# Reshaping a nanobody against a MerR family regulator

The target was a bacterial transcriptional regulator of the MerR family, or possibly one domain of it. The binder was a 114-residue nanobody.

Target sequence: MMKELMQGELLDEDVLMSINDLSHLCHIEPHFIIELVEYGVLEPRVDQREELFFSGENIGRIQTILRLTQDLEVNLSGAAVIVELLEELDKLRSKIHCLERHFNSK

Starting nanobody: QVQLVESGGGLVQAEGSLRLSCLVSGDFGLILRIGWYRQAPGKQREFVARIDVRGKIKYADSVRGRFTISKDNSKKTLYLQMGSLQPEDTAVYYCRLQGVDTYWGQGTQVTVSS

Structure prediction before any mutation:
Amino acid sequence: MMKELMQGELLDEDVLMSINDLSHLCHIEPHFIIELVEYGVLEPRVDQREELFFSGENIGRIQTILRLTQDLEVNLSGAAVIVELLEELDKLRSKIHCLERHFNSK
Amino acid sequence: QVQLVESGGGLVQAEGSLRLSCLVSGDFGLILRIGWYRQAPGKQREFVARIDVRGKIKYADSVRGRFTISKDNSKKTLYLQMGSLQPEDTAVYYCRLQGVDTYWGQGTQVTVSS
């Protein structure tokens, strides 16, 4: 996880970042971040004043996208689908684990 | 340079309708969101409606069902169709473009008389 990427601060799921913060942290251009939002890879959160920010889970998604596009040469459309599928698998695995604990505790 | 110019404001009777336009010009790059905000006298600026980069639309609860946001990309124009207007809708309405940078228009006054 990228918890220690910013000097003097612990970065996690609760850390709020601007587009420029995320761009600097992950060494990607701001326009690429907007493309990732367009493709549904990143989902900015919005505060009570409708100001946009990104949370720490976006770092992991960016890292996955970079591996898929750079290391495996998957195009961005394909990488976006893969990320969505990986997250759905994670959700299903979590449900299976929860059900197994329930049955085993019985 | 990026400019946002609102038009279509004015005085209207309660239960009336008004259509606001926002012309976007300049080199604004990719847009994350574009929308409408308003500020009544003595109050903080509040969200009204927006369209995001994926085409999703959101409305503030206070205007849902009465206002319709739309855009015409060929004319680079954002619209707000306002129906069933009430005196509490009286405000300066601002167009806002959010991308790498955020831009605001100068606003257009909407006044709803009882």

The site spanned helical target residues, including Ile19, Pro30, His31, Ile34, Val37 and Glu38, loop residues Gly40, Glu43 and Pro44, and strand residues including Val46, Glu50, Glu51, Leu52 and Phe54.

Numbering runs sequentially along each chain and follows no antibody scheme. All structures and binding outcomes here were predicted by a model, not measured. Each variant was made from the template, meaning the best design so far, and compared with it. The first template was the starting nanobody, which could not be placed confidently on the target.

## L30F and R54S

These substitutions changed the binder's Leu30 in CDR1 and Arg54 in CDR2, neither of which had assignable contacts. Against the template, the variant likely lost on binding. Its placement was also uncertain, leaving no structural explanation, and it was dropped.

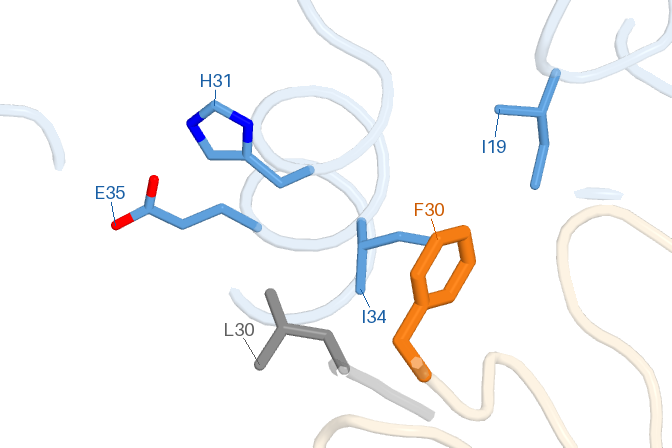
L30F near target Ile19, His31, Ile34 and Glu35, with the old side chain gray, the new one orange and target residues blue. Throughout, dashed lines are the polar contacts of just the one model drawn; the text counts only contacts that most of the models share.

## K58G and R96N

This variant removed positive charges from the binder at Lys58 in CDR2 and Arg96 in CDR3, whose partners were unknown. The prediction was that binding held steady. No reliable placement emerged, and the template stayed.

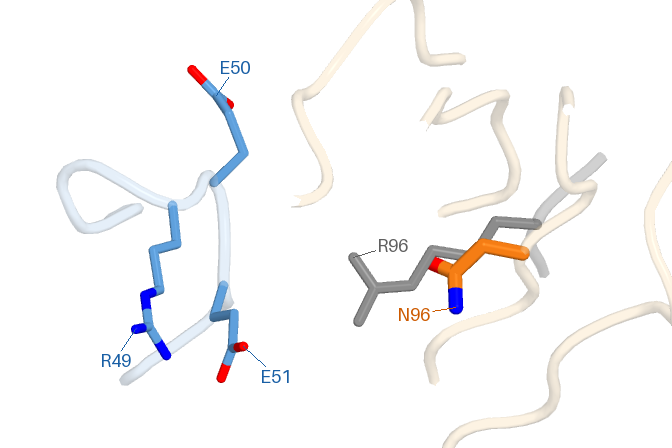
R96N near target Arg49, Glu50 and Glu51.

## R33Y

The binder's Arg33 in CDR1, also without known partners, became tyrosine. With R33Y, predicted binding improved. The complex now took a definite shape, with Tyr33 resting against target Leu52. A ring probably suited that hydrophobic surface better than a charged group did. This variant became the template.

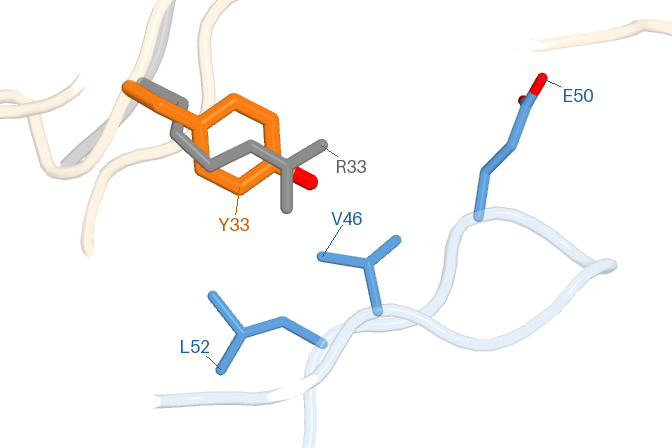
R33Y near target Val46, Glu50 and Leu52.

## V53A, R54S and R96F

In the binder's CDR2, Val53 and Arg54 lay against target Val37 and Glu38, and Arg54 also touched Gly40 and hydrogen-bonded to the Glu38 backbone. Binder Arg96 hydrogen-bonded to the backbone of target Glu50. Per the model, replacing them moved binding sharply downward. The placement became uncertain again, plausibly because several supports went at once, and the variant was discarded.

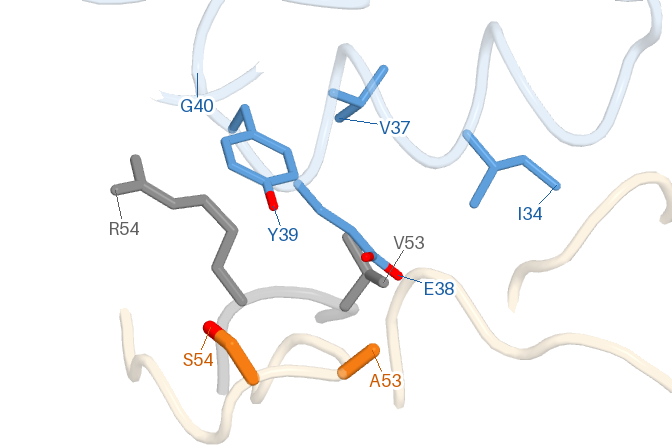
R54S and V53A near target Val37, Glu38 and Gly40.

## I31F and R54T

The binder's Ile31 in CDR1 only grazed target Ile34, while Arg54 held target Val37, Glu38 and Gly40. The variant likely tied with the template on binding. Phe31 still only grazed, and Thr54 lost the hydrogen bond, just brushing target Val37 and Glu38. New packing between binder Leu32 and target Ile34 may have compensated. The template was unchanged.

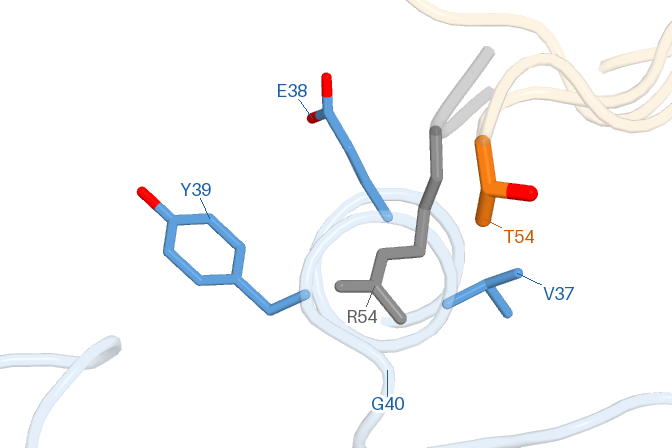
R54T near target Val37, Glu38 and Gly40.

## L30D

The binder's Leu30 lay against target His31 and Ile34. The takeaway for L30D was that modelled binding improved. Asp30 kept only the Ile34 contact, so the contacts did not explain the gain, although a short polar side chain might sit more comfortably near a histidine. L30D was carried forward.

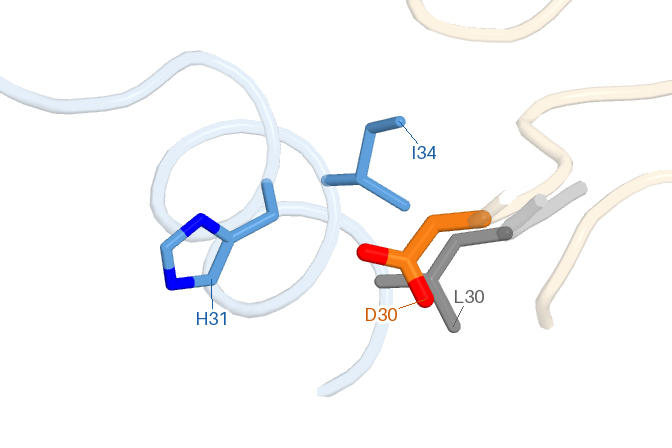
L30D beside target His31 and Ile34.

## G99L

The binder's Gly99 in CDR3 made glancing contact with target Ile19 and Ile34. With G99L, predicted binding weakened. Leucine touched the same residues just as lightly, so its bulk bought nothing, and the loop may have needed glycine's flexibility. Gly99 stayed.

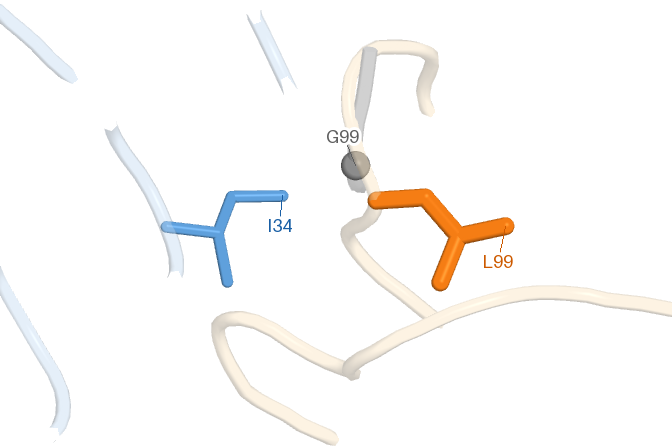
G99L beside target Ile34.

## L32P

The binder's Leu32 in CDR1 nestled against target Val37 and Leu52. Per the model, binding after L32P moved steeply downward, and the nanobody could no longer be placed reliably. Proline has less reach and constrains the backbone, so it probably disrupted both the hydrophobic contact and the loop. It was rejected.

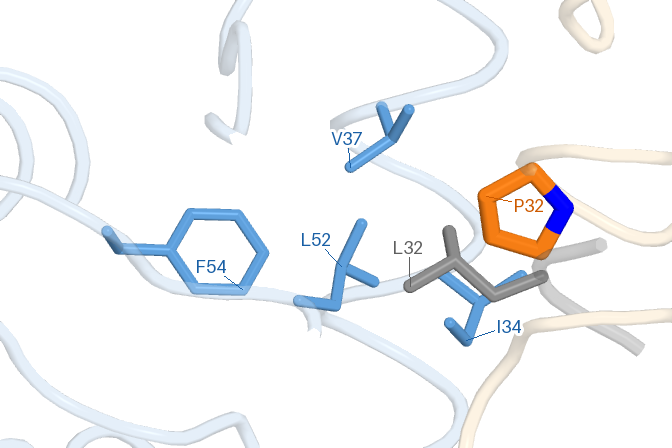
L32P near target Ile34, Val37, Leu52 and Phe54.

## V53I and K56R

The binder's Val53 rested on target Val37 and Glu38, while Lys56, also in CDR2, had no persistent partner. Against the template, the pair likely won on binding. Ile53 kept valine's contacts, and Arg56 formed a salt bridge with target Glu43. Arginine's longer reach is a plausible reason, though neither substitution was tested alone. Both entered the template.

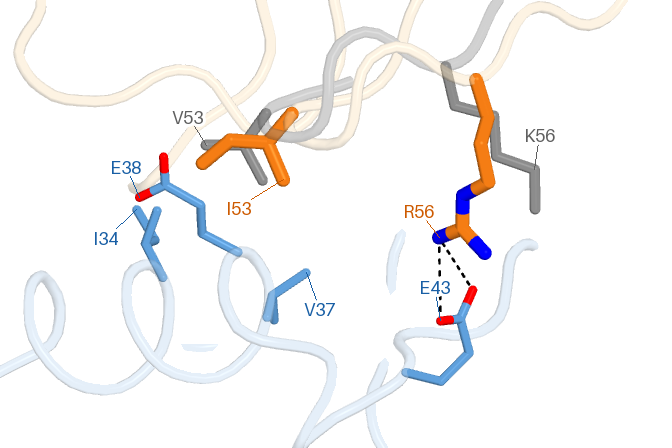
V53I and K56R near target Ile34, Val37, Glu38 and Glu43.

## Y33F and R96H

The binder's Tyr33 lay against target Val46 and Leu52. Its Arg96 bonded to the backbone of target Glu50 and formed a salt bridge with Glu51. The prediction here was that binding held steady.

Phe33 added target Pro44 to its contacts, and binder Gln98 settled against target Leu52. However, His96 found no lasting partner, and binder Arg50 lost its salt bridge to target Glu50. Extra packing may have offset the polar losses. Neither substitution was kept.

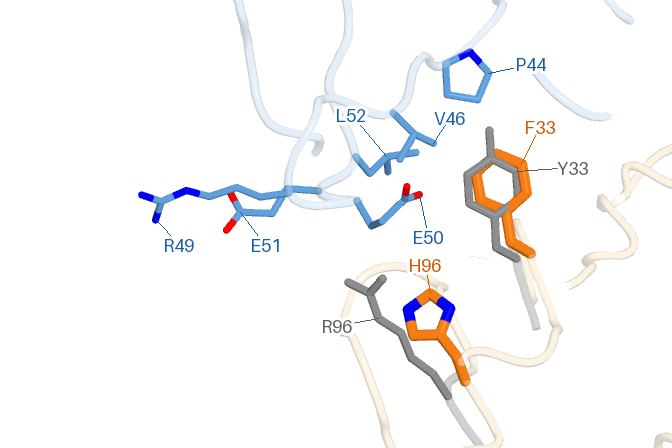
Y33F and R96H near target Pro44, Val46, Glu50, Glu51 and Leu52.

## G29S and I34M

Neither Gly29 nor Ile34 of the binder's CDR1 touched the target consistently. With G29S and I34M, predicted binding improved. The new residues made no lasting contact either, but binder Asp30 gained a hydrogen bond to target His31. One or both substitutions may have adjusted the loop to allow it, and both were carried forward.

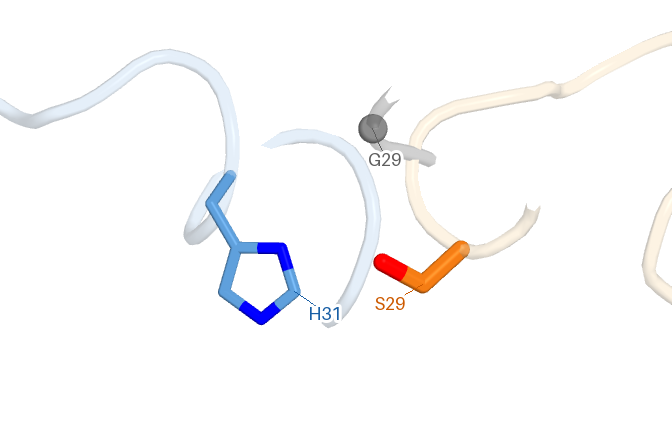
G29S near target His31, with the old binder laid onto the new pose.

## Y33L and R54K

The binder's Tyr33 covered target Val46 and Leu52, and Arg54 contacted target Glu38 and Gly40, bonding to the Glu38 backbone. Per the model, binding moved neither up nor down.

Leu33 kept only target Leu52, Lys54 made only light contacts, and the binder's framework Tyr37 let go of target Glu50. In apparent compensation, binder Lys58 formed a salt bridge with Glu50, and binder Gln98 packed against target Leu52 and bonded to its backbone. The template stood.

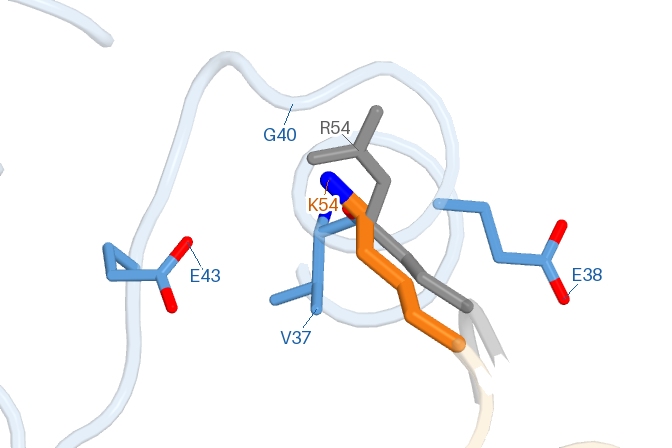
R54K near target Val37, Glu38, Gly40 and Glu43.

## D30S and I53T

The binder's Asp30 hydrogen-bonded to target His31, and Ile53 leaned on target Glu38. Against the template, this variant likely lost on binding. Ser30 and Thr53 only skimmed the target, and binder Arg54 lost its packing against target Glu38 and Gly40. The smaller side chains probably loosened both loops' hold, though their shares could not be separated. The variant was dropped.

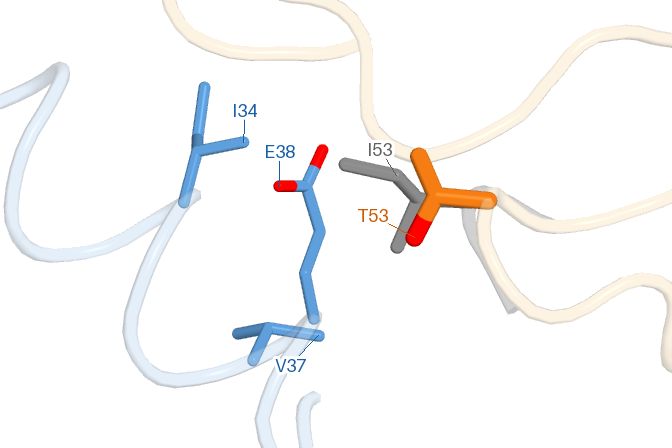
I53T near target Ile34, Val37 and Glu38.

## S29Y, Y33F and R50Q

The binder's Ser29 had no regular partner, and Tyr33 lay on target Val46 and Leu52. Arg50 in its CDR2 touched target Val46 and formed a salt bridge with Glu50. The takeaway was that modelled binding deteriorated.

Phe33 again reached target Pro44, but Tyr29 and Gln50 made no stable contact. Binder Arg96 switched its salt bridge from target Glu51 to Glu50, and binder Phe47 lost contact with Glu50. Removing Arg50 may have unsettled this network. None of the substitutions was kept.

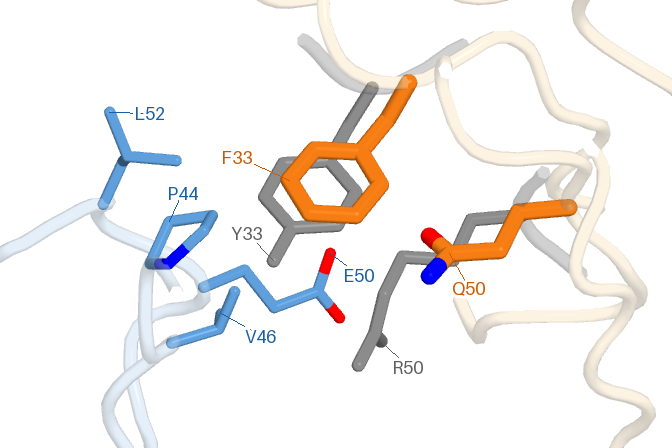
Y33F and R50Q near target Pro44, Val46, Glu50 and Leu52.

## L32F, Y33F and R96L

The binder's Leu32 touched target Ile34, Val37 and Leu52, Tyr33 touched target Val46 and Leu52, and Arg96 engaged target Glu50 and Glu51. With these substitutions, predicted binding weakened greatly.

Phe32 additionally reached target Ile19 and Phe54, and Phe33 kept tyrosine's contacts. Leu96 had no lasting partner, and binder Gln98 lost its bond to the backbone of target Glu50. Histidine at 96 had been tolerated, so the trouble may have been a hydrophobic residue beside glutamates, or crowding by Phe32. The variant was discarded.

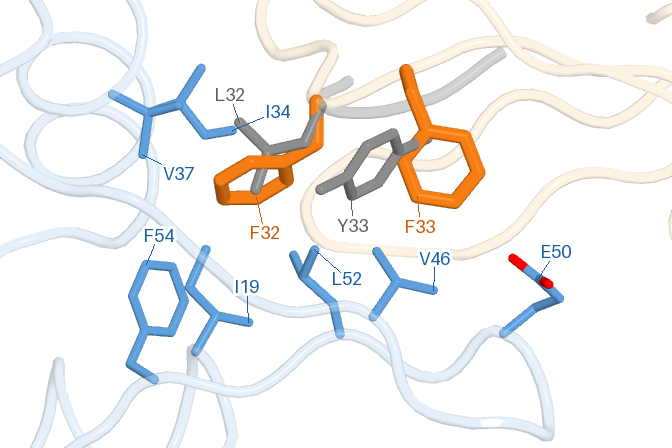
L32F and Y33F near target Ile19, Ile34, Val37, Val46, Leu52 and Phe54.

## L32I, K58T and T102N

The binder's Leu32 sat against target Ile34, Val37 and Leu52, while Lys58 in CDR2 and Thr102 in CDR3 had no consistent partners. Per the model, binding moved upward. Ile32 kept the same partners, and Thr58 and Asn102 stayed uninvolved, so the contacts did not explain the gain. This variant became the template.

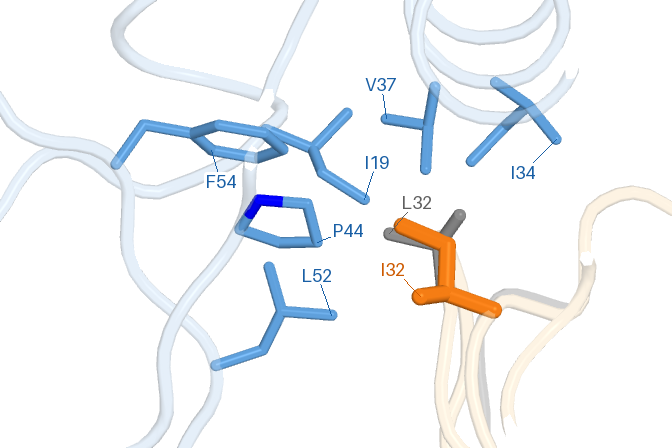
L32I near target Ile34, Val37 and Leu52.

## R54A, Q98R and G99Y

The binder's Arg54 held target Glu38 and Gly40. In its CDR3, Gln98 bonded to the backbone of target Glu50, and Gly99 brushed target Ile19. Against the template, the variant likely lost heavily on binding. No dependable placement remained. Removing Arg54's contacts while crowding CDR3 was a plausible cause, and the template was retained.

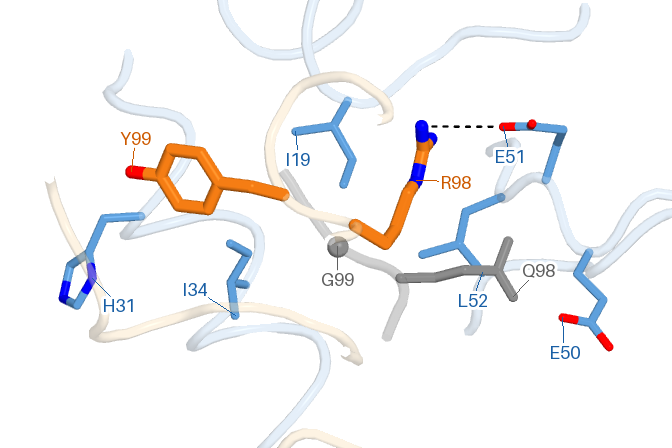
Q98R and G99Y near target Ile19, Ile34, Glu50 and Leu52.

## Q98W and V100I

The binder's Gln98 bonded to the backbone of target Glu50, and Val100 in CDR3 rested on target Ile19, Pro30 and Ile34. The prediction was that binding deteriorated. Ile100 kept valine's partners, but Trp98 only grazed Glu50, and binder Asp30 lost its bond to target His31. The missing hydrogen bonds probably mattered, and both substitutions were dropped.

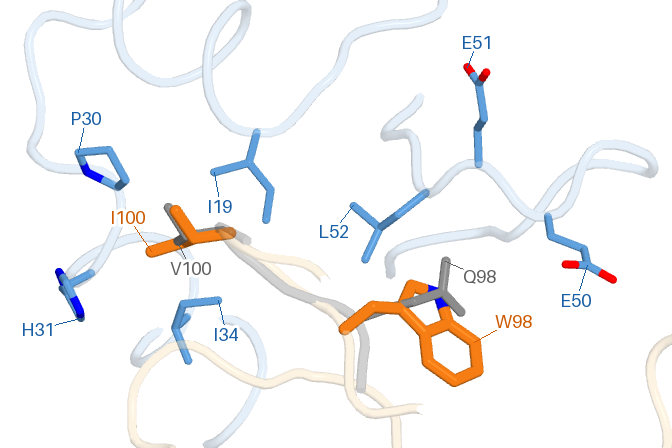
V100I and Q98W near target Ile19, Pro30, Ile34 and Glu50.

## R50Y, R54Y and Q98I

The binder's Arg50 engaged target Val46 and Glu50, Arg54 held target Glu38 and Gly40, and Gln98 bonded to the backbone of target Glu50. With these substitutions, predicted binding weakened markedly.

Tyr50 found no lasting partner, Tyr54 shifted its packing and backbone bond to target Val37, and Ile98 merely packed against target Glu50 and Leu52. The salt bridges from binder Arg56 and Arg96 also vanished, as did binder Phe47's contact with Glu50. Neutral replacements apparently suited this acidic surface poorly, and the variant was rejected.

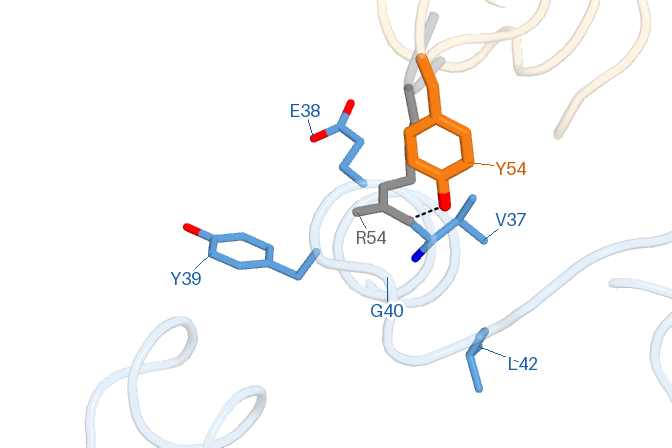
R54Y near target Val37, Glu38 and Gly40.

## The final design

The best design was the template left after L32I, K58T and T102N, which also carried R33Y, L30D, V53I, K56R, G29S and I34M. Its modelled interface was confident, and it was predicted to bind far better than the starting nanobody.

Final nanobody: QVQLVESGGGLVQAEGSLRLSCLVSGDFSDIIYMGWYRQAPGKQREFVARIDIRGRITYADSVRGRFTISKDNSKKTLYLQMGSLQPEDTAVYYCRLQGVDNYWGQGTQVTVSS

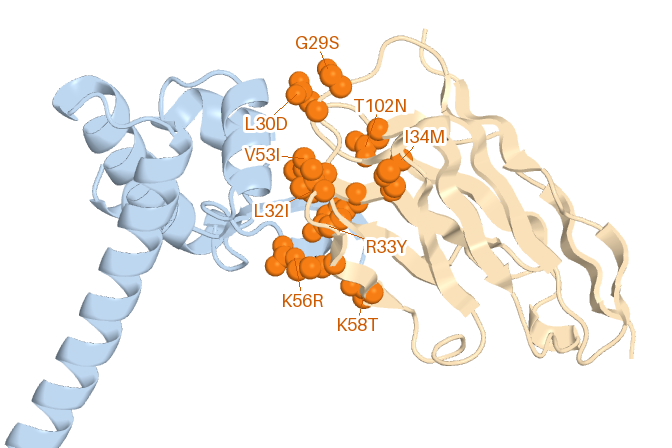
The final complex, with the target pale blue, the binder pale orange and side chains that differ from the start as orange spheres.

## What this target wants from a binder

The predictions favored moderately sized hydrophobic side chains over the target's nonpolar surface. Binder Ile32 met target Ile34, Val37 and Leu52, binder Ile53 met target Val37 and Glu38, and binder Val100 met target Ile19, Pro30 and Ile34. At binder position 33, tyrosine covered target Val46 and Leu52, while phenylalanine and leucine each appeared in a tied variant.

Around that surface, the predictions favored charged and polar partners. Binder Arg50, Arg56 and Arg96 paired with target Glu50, Glu43 and Glu51, respectively. Binder Arg54 and Gln98 bonded to the target backbone, and Asp30 bonded to target His31. The binder's framework Tyr37 and Phe47 also supported target Glu50. Arg54 and Arg96 were each replaceable in variants that gained contacts elsewhere, but no such variant came out ahead.

The predictions argued against proline at binder position 32 and bulk at 99. Less certainly, because these substitutions came in groups, they also disfavored shrinking position 53, removing Arg50, and placing hydrophobic residues at 54, 96 or 98.